Biochemist: The target is a putative bacterial gamma-glutamylcyclotransferase, and the binder is a nanobody.

Target sequence: MERLFVYGTLAPGRSNHYVLEDISGNWEAATLTAYMLDEGWGLEQGFPGIVPSDEGKEVRGSVFSSDHLSEYWSMIDEFEGSDYQRVLVQVRIESDEVIEAYVYALAT

Starting nanobody: QVQLVETGGGLVQPGGSLRLSCTASGFTVSYFLMNWVRQAPGKGLEWLSSIRPMKGRITYADSVKGRFTISRDNAKNTLYLQMNSLQPDDTAVYFCARGNPSFPDDEKDYWGQGTQVTVSS

Where is the site?

Structural biologist: It spans a target loop around Ser15, a neighbouring stretch with Tyr18, Glu21 and Asp22, and a helical surface including Met75, Glu78 and Phe79. Numbering is sequential along each chain, with no antibody scheme. All structures and binding effects here are computed, not measured. Each trial is compared with the template, the best design so far.

Biochemist: Would F103Y tighten or loosen the grip on the target?

Structural biologist: Loosen it, by prediction. Phe103 in CDR3 rests against target Ser15, and so does tyrosine, so the contacts don't explain the cost of the hydroxyl.

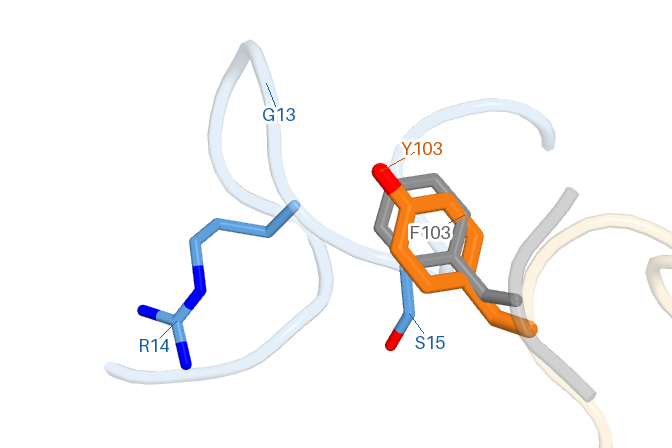
F103Y beside target Gly13, Arg14 and Ser15, with the old side chain gray, the new one orange and target residues blue. The close-ups each come from a single predicted structure, whose polar contacts are dashed; a bond that most other predictions lack is treated as absent in the text.

Biochemist: How would you tag D106E: better, worse or tie?

Structural biologist: Far worse, as modelled. Asp106 in CDR3 hydrogen-bonds to target Ser15 and Asn16. Glutamate keeps the charge but may be too long for that arrangement, though the variant can't be placed reliably.

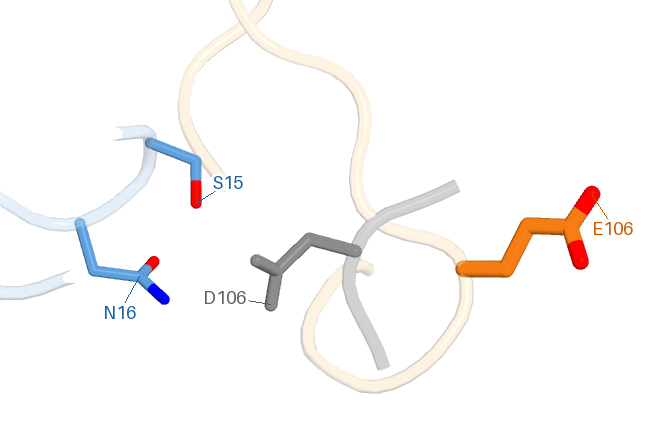
D106E laid onto the template's pose, with target Ser15 and Asn16.

Biochemist: What's R57T likely to do to binding?

Structural biologist: Diminish it, the prediction says. Arg57 in CDR2 forms a salt bridge with target Asp22. The variant's pose is uncertain, but removing a positive charge near this acidic patch plausibly hurts.

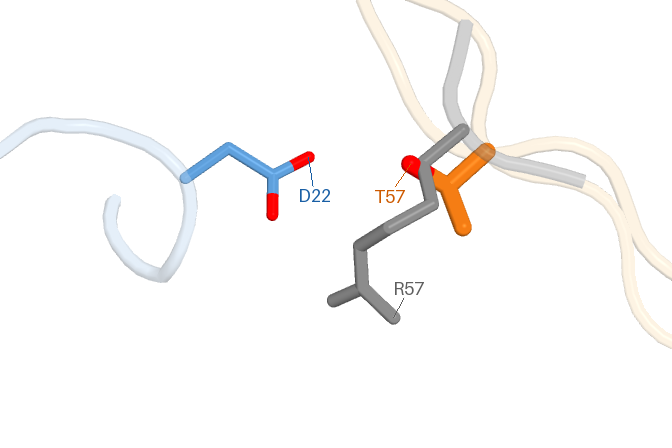
R57T with target Asp22.

Biochemist: Would F32Y tighten or loosen the hold?

Structural biologist: It's predicted to tighten it greatly, and the variant becomes the template. Phe32 in CDR1 lies against target Glu78 and Phe79. Tyrosine keeps the Phe79 contact, while binder Asn100 loses its hydrogen bond to the target's Ser15 backbone. Those changes don't explain the gain, although a hydroxyl may suit the acidic surroundings.

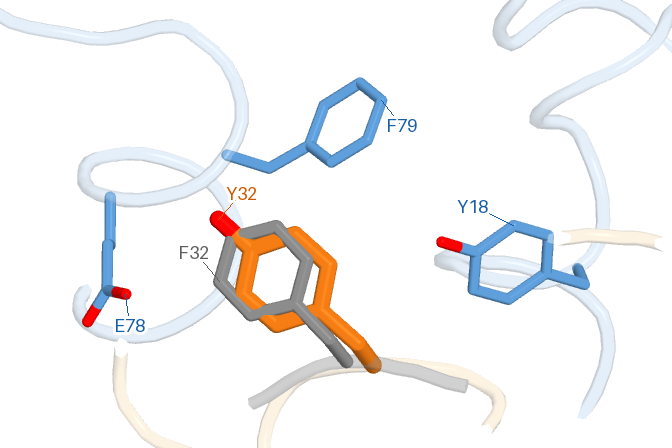
F32Y with target Tyr18, Glu78 and Phe79.

Biochemist: On this template, is F103Y better, worse or a tie?

Structural biologist: Worse, by prediction. Binder Phe103 now touches target Arg14 as well as Ser15. Tyrosine keeps both and adds a hydrogen bond to the target's Gly13 backbone, which perhaps doesn't repay the cost of taking the hydroxyl out of water.

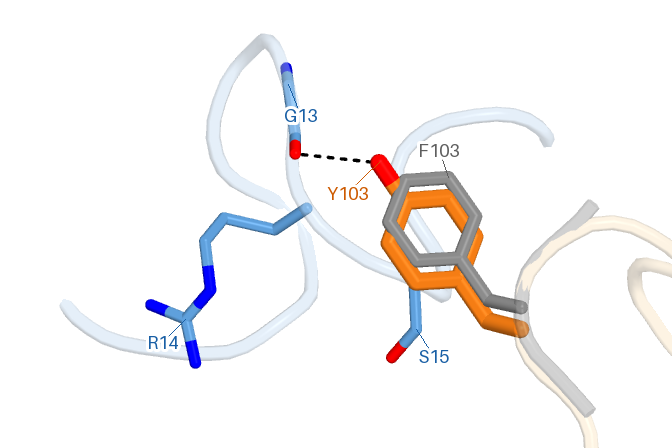
F103Y with target Gly13, Arg14 and Ser15.

Biochemist: What should S30G do to binding?

Structural biologist: It's expected to diminish it sharply. Neither residue at this CDR1 position keeps a stable contact with the target, so the interface offers no explanation. Glycine may make the loop too flexible.

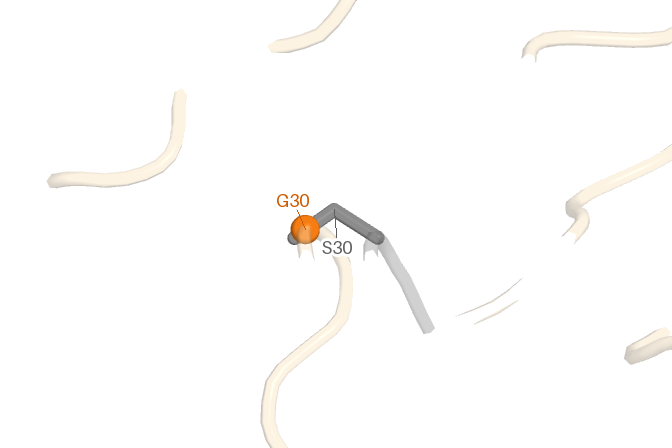
S30G, with no target residue near enough to draw.

Biochemist: Does E107P tighten or loosen the grip?

Structural biologist: It tightens the predicted grip and joins the template. Neither glutamate nor proline at this CDR3 position engages the target consistently. Proline may stiffen the loop, or shedding a negative charge may help against an acidic target.

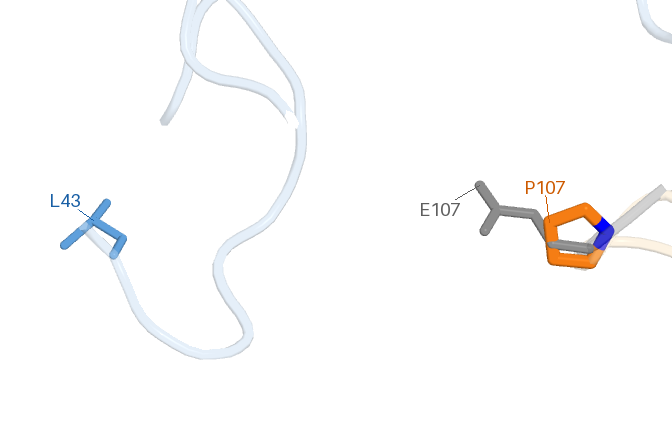
E107P with target Leu43.

Biochemist: Which tag does L33F get: better, worse or tie?

Structural biologist: Far worse, as computed. Both side chains at this CDR1 position lean on target Tyr18, but with phenylalanine, binder Arg52 loses its packing against target Asp22. The bulkier ring may crowd its neighbours.

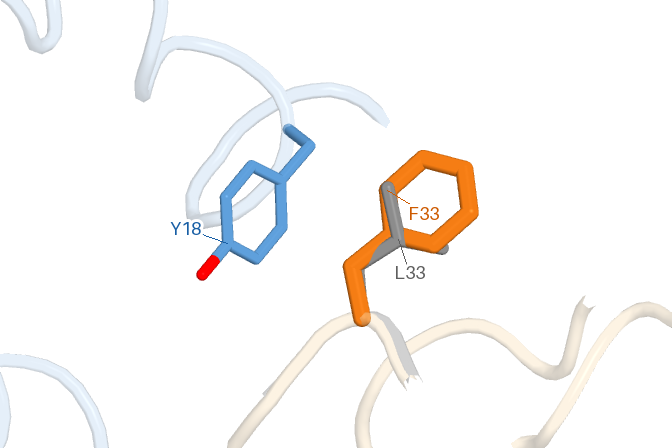
L33F with target Tyr18.

Biochemist: What's the likely effect of F103Q?

Structural biologist: Much weaker predicted binding. Glutamine stays against target Ser15 but gives up the ring's contact with Arg14. Binder Asn100 regains its bond to the Ser15 backbone, apparently too little to compensate.

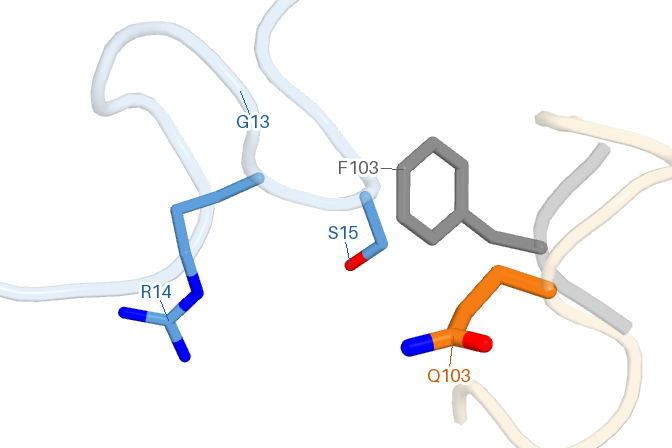
F103Q with target Gly13, Arg14 and Ser15.

Biochemist: Would R52K make the hold tighter or looser?

Structural biologist: Looser, as modelled. Lysine preserves this CDR2 position's salt bridges to target Glu21 and Asp22, but no longer packs against Glu21. That suggests arginine's broad, flat tip contributes something beyond charge.

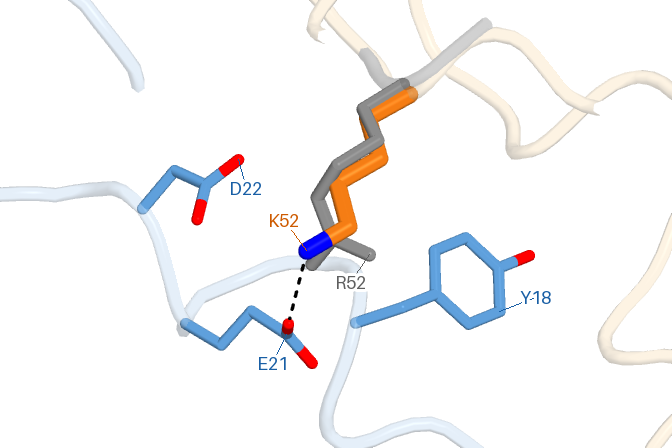
R52K with target Tyr18, Glu21 and Asp22.

Biochemist: Better, worse or tie for F27Y?

Structural biologist: Worse, by prediction. Either ring at this CDR1 position only grazes target Glu78, so the contacts leave the result unexplained.

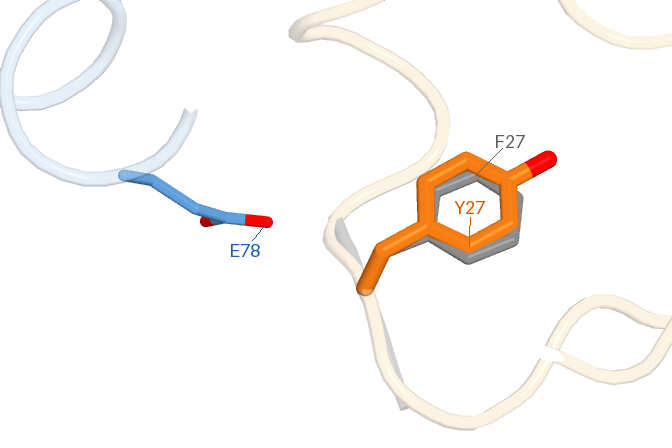
F27Y with target Glu78.

Biochemist: What's N100D likely to do to binding?

Structural biologist: It's predicted to enhance it, and the template takes this replacement. Asn100 in CDR3 sits against target Tyr18, whereas aspartate merely brushes Ser15 and Tyr18. The lighter contact doesn't account for the gain; an effect on the loop's own shape is possible.

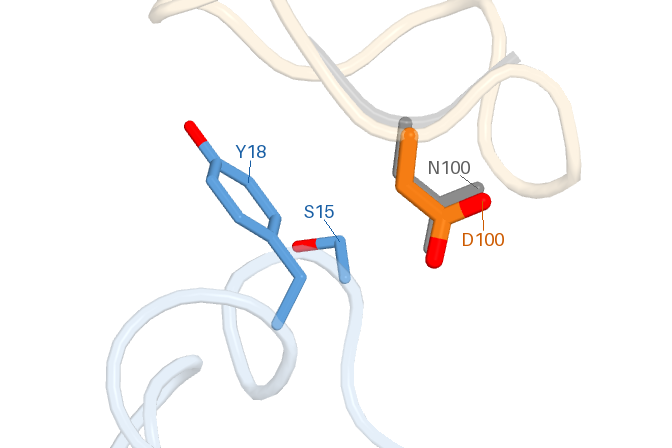
N100D with target Ser15 and Tyr18.

Biochemist: Would R57K tighten or loosen the grip?

Structural biologist: Neither, as far as the prediction can tell, so the template keeps Arg57. Lysine loses the salt bridge to target Asp22 and finds no lasting partner. Since threonine fares worse, a nearby positive charge may matter more than that particular bridge.

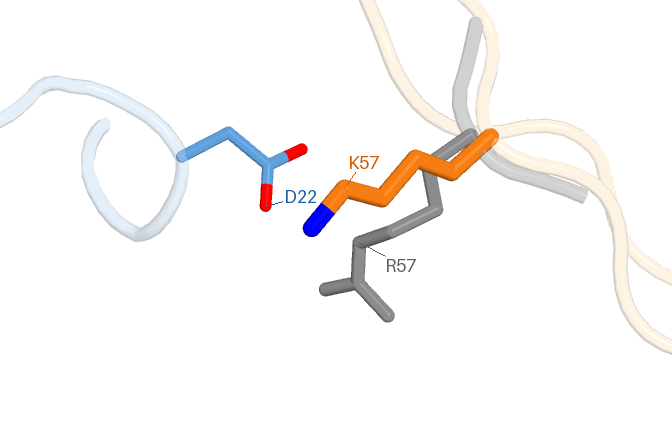
R57K with target Asp22.

Biochemist: With Asp100 in the binder, is F103Q better, worse or a tie?

Structural biologist: Far worse again, as computed. Glutamine keeps target Ser15 and loses Arg14. Binder Tyr32, which hydrogen-bonds to target Glu78 in this template, also loses that bond, so the disturbance may spread across the interface.

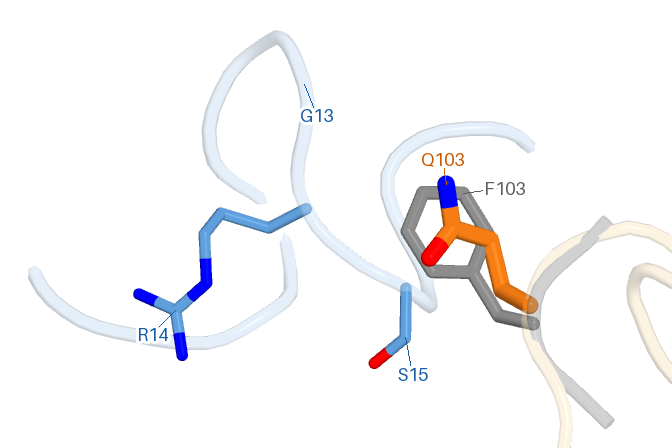
F103Q with target Gly13, Arg14 and Ser15.

Biochemist: What would Y32V do to binding?

Structural biologist: It's expected to diminish it greatly. Binder Tyr32 bonds to target Glu78 and rests against Phe79. Valine has neither ring nor hydroxyl and probably can't do either job, though its pose is too uncertain to say.

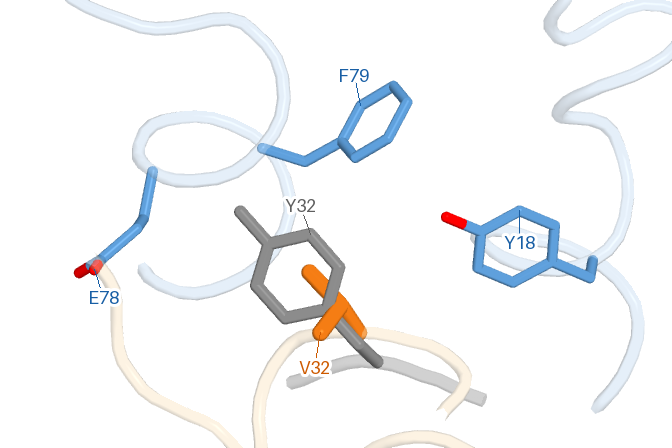
Y32V with target Tyr18, Glu78 and Phe79.

Biochemist: Does T28N tighten or loosen the hold?

Structural biologist: It loosens the modelled hold. Thr28 in CDR1 hydrogen-bonds to target Glu78 through both backbone and side chain. Asparagine keeps only the backbone bond. Binder Tyr32 also loses its bond to Glu78, and binder Arg52 its packing against target Asp22. Threonine's hydroxyl may help position Glu78.

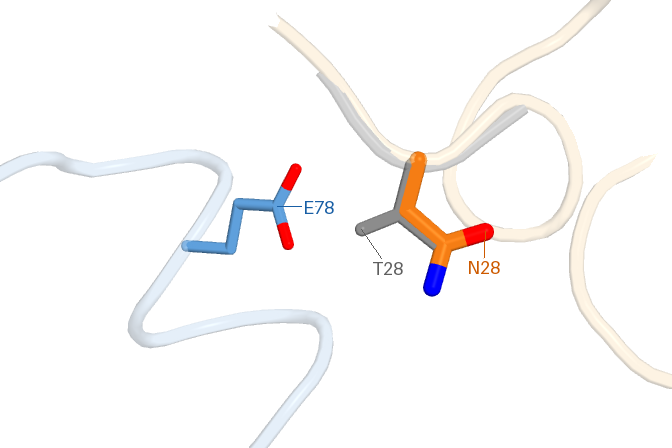
T28N with target Glu78.

Biochemist: Which design comes out best overall?

Structural biologist: The one carrying F32Y+N100D+E107P, predicted to bind far better than the starting nanobody, with a confidently modelled interface.

Its sequence: QVQLVETGGGLVQPGGSLRLSCTASGFTVSYYLMNWVRQAPGKGLEWLSSIRPMKGRITYADSVKGRFTISRDNAKNTLYLQMNSLQPDDTAVYFCARGDPSFPDDPKDYWGQGTQVTVSS

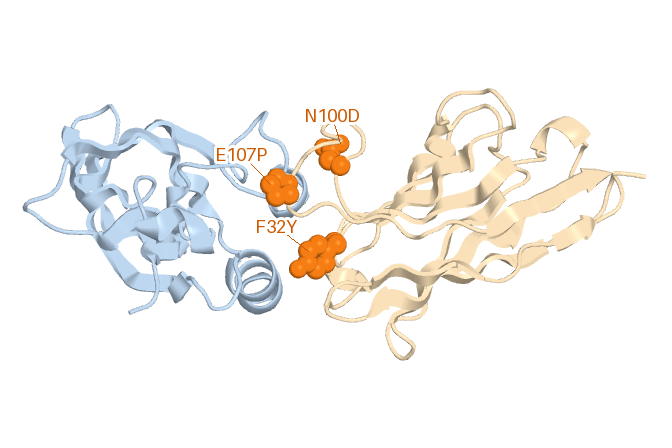
The whole final complex, with the target pale blue, the binder pale orange and the side chains from F32Y+N100D+E107P as orange spheres.

Biochemist: So what does this target want from a binder?

Structural biologist: On the helical surface, the predictions favor hydroxyls from binder Thr28 and Tyr32 directed at target Glu78. Binder Tyr32 and Lys108 meet target Phe79, and binder Tyr31 and Met54 cover target Met75. Target Tyr18 takes modest nonpolar side chains, the binder's Leu33 and Pro53. The acidic Glu21 and Asp22 favor arginine at binder position 52 and a positive residue at 57. The target's Ser15 loop favors a plain aromatic ring at binder position 103 and a short aspartate at 106. The roles of binder positions 31, 53, 54 and 108 rest on modelled contacts alone.

The predictions also favor Asp100 and Pro107 in CDR3, despite little direct contact. In the binder, they argue against glycine at 30, valine at 32, asparagine at 28, phenylalanine at 33, threonine at 57 and glutamine at 103. Even conservative replacements can cost predicted binding: an added hydroxyl at 27 or 103, lysine at 52, or a longer acid at 106.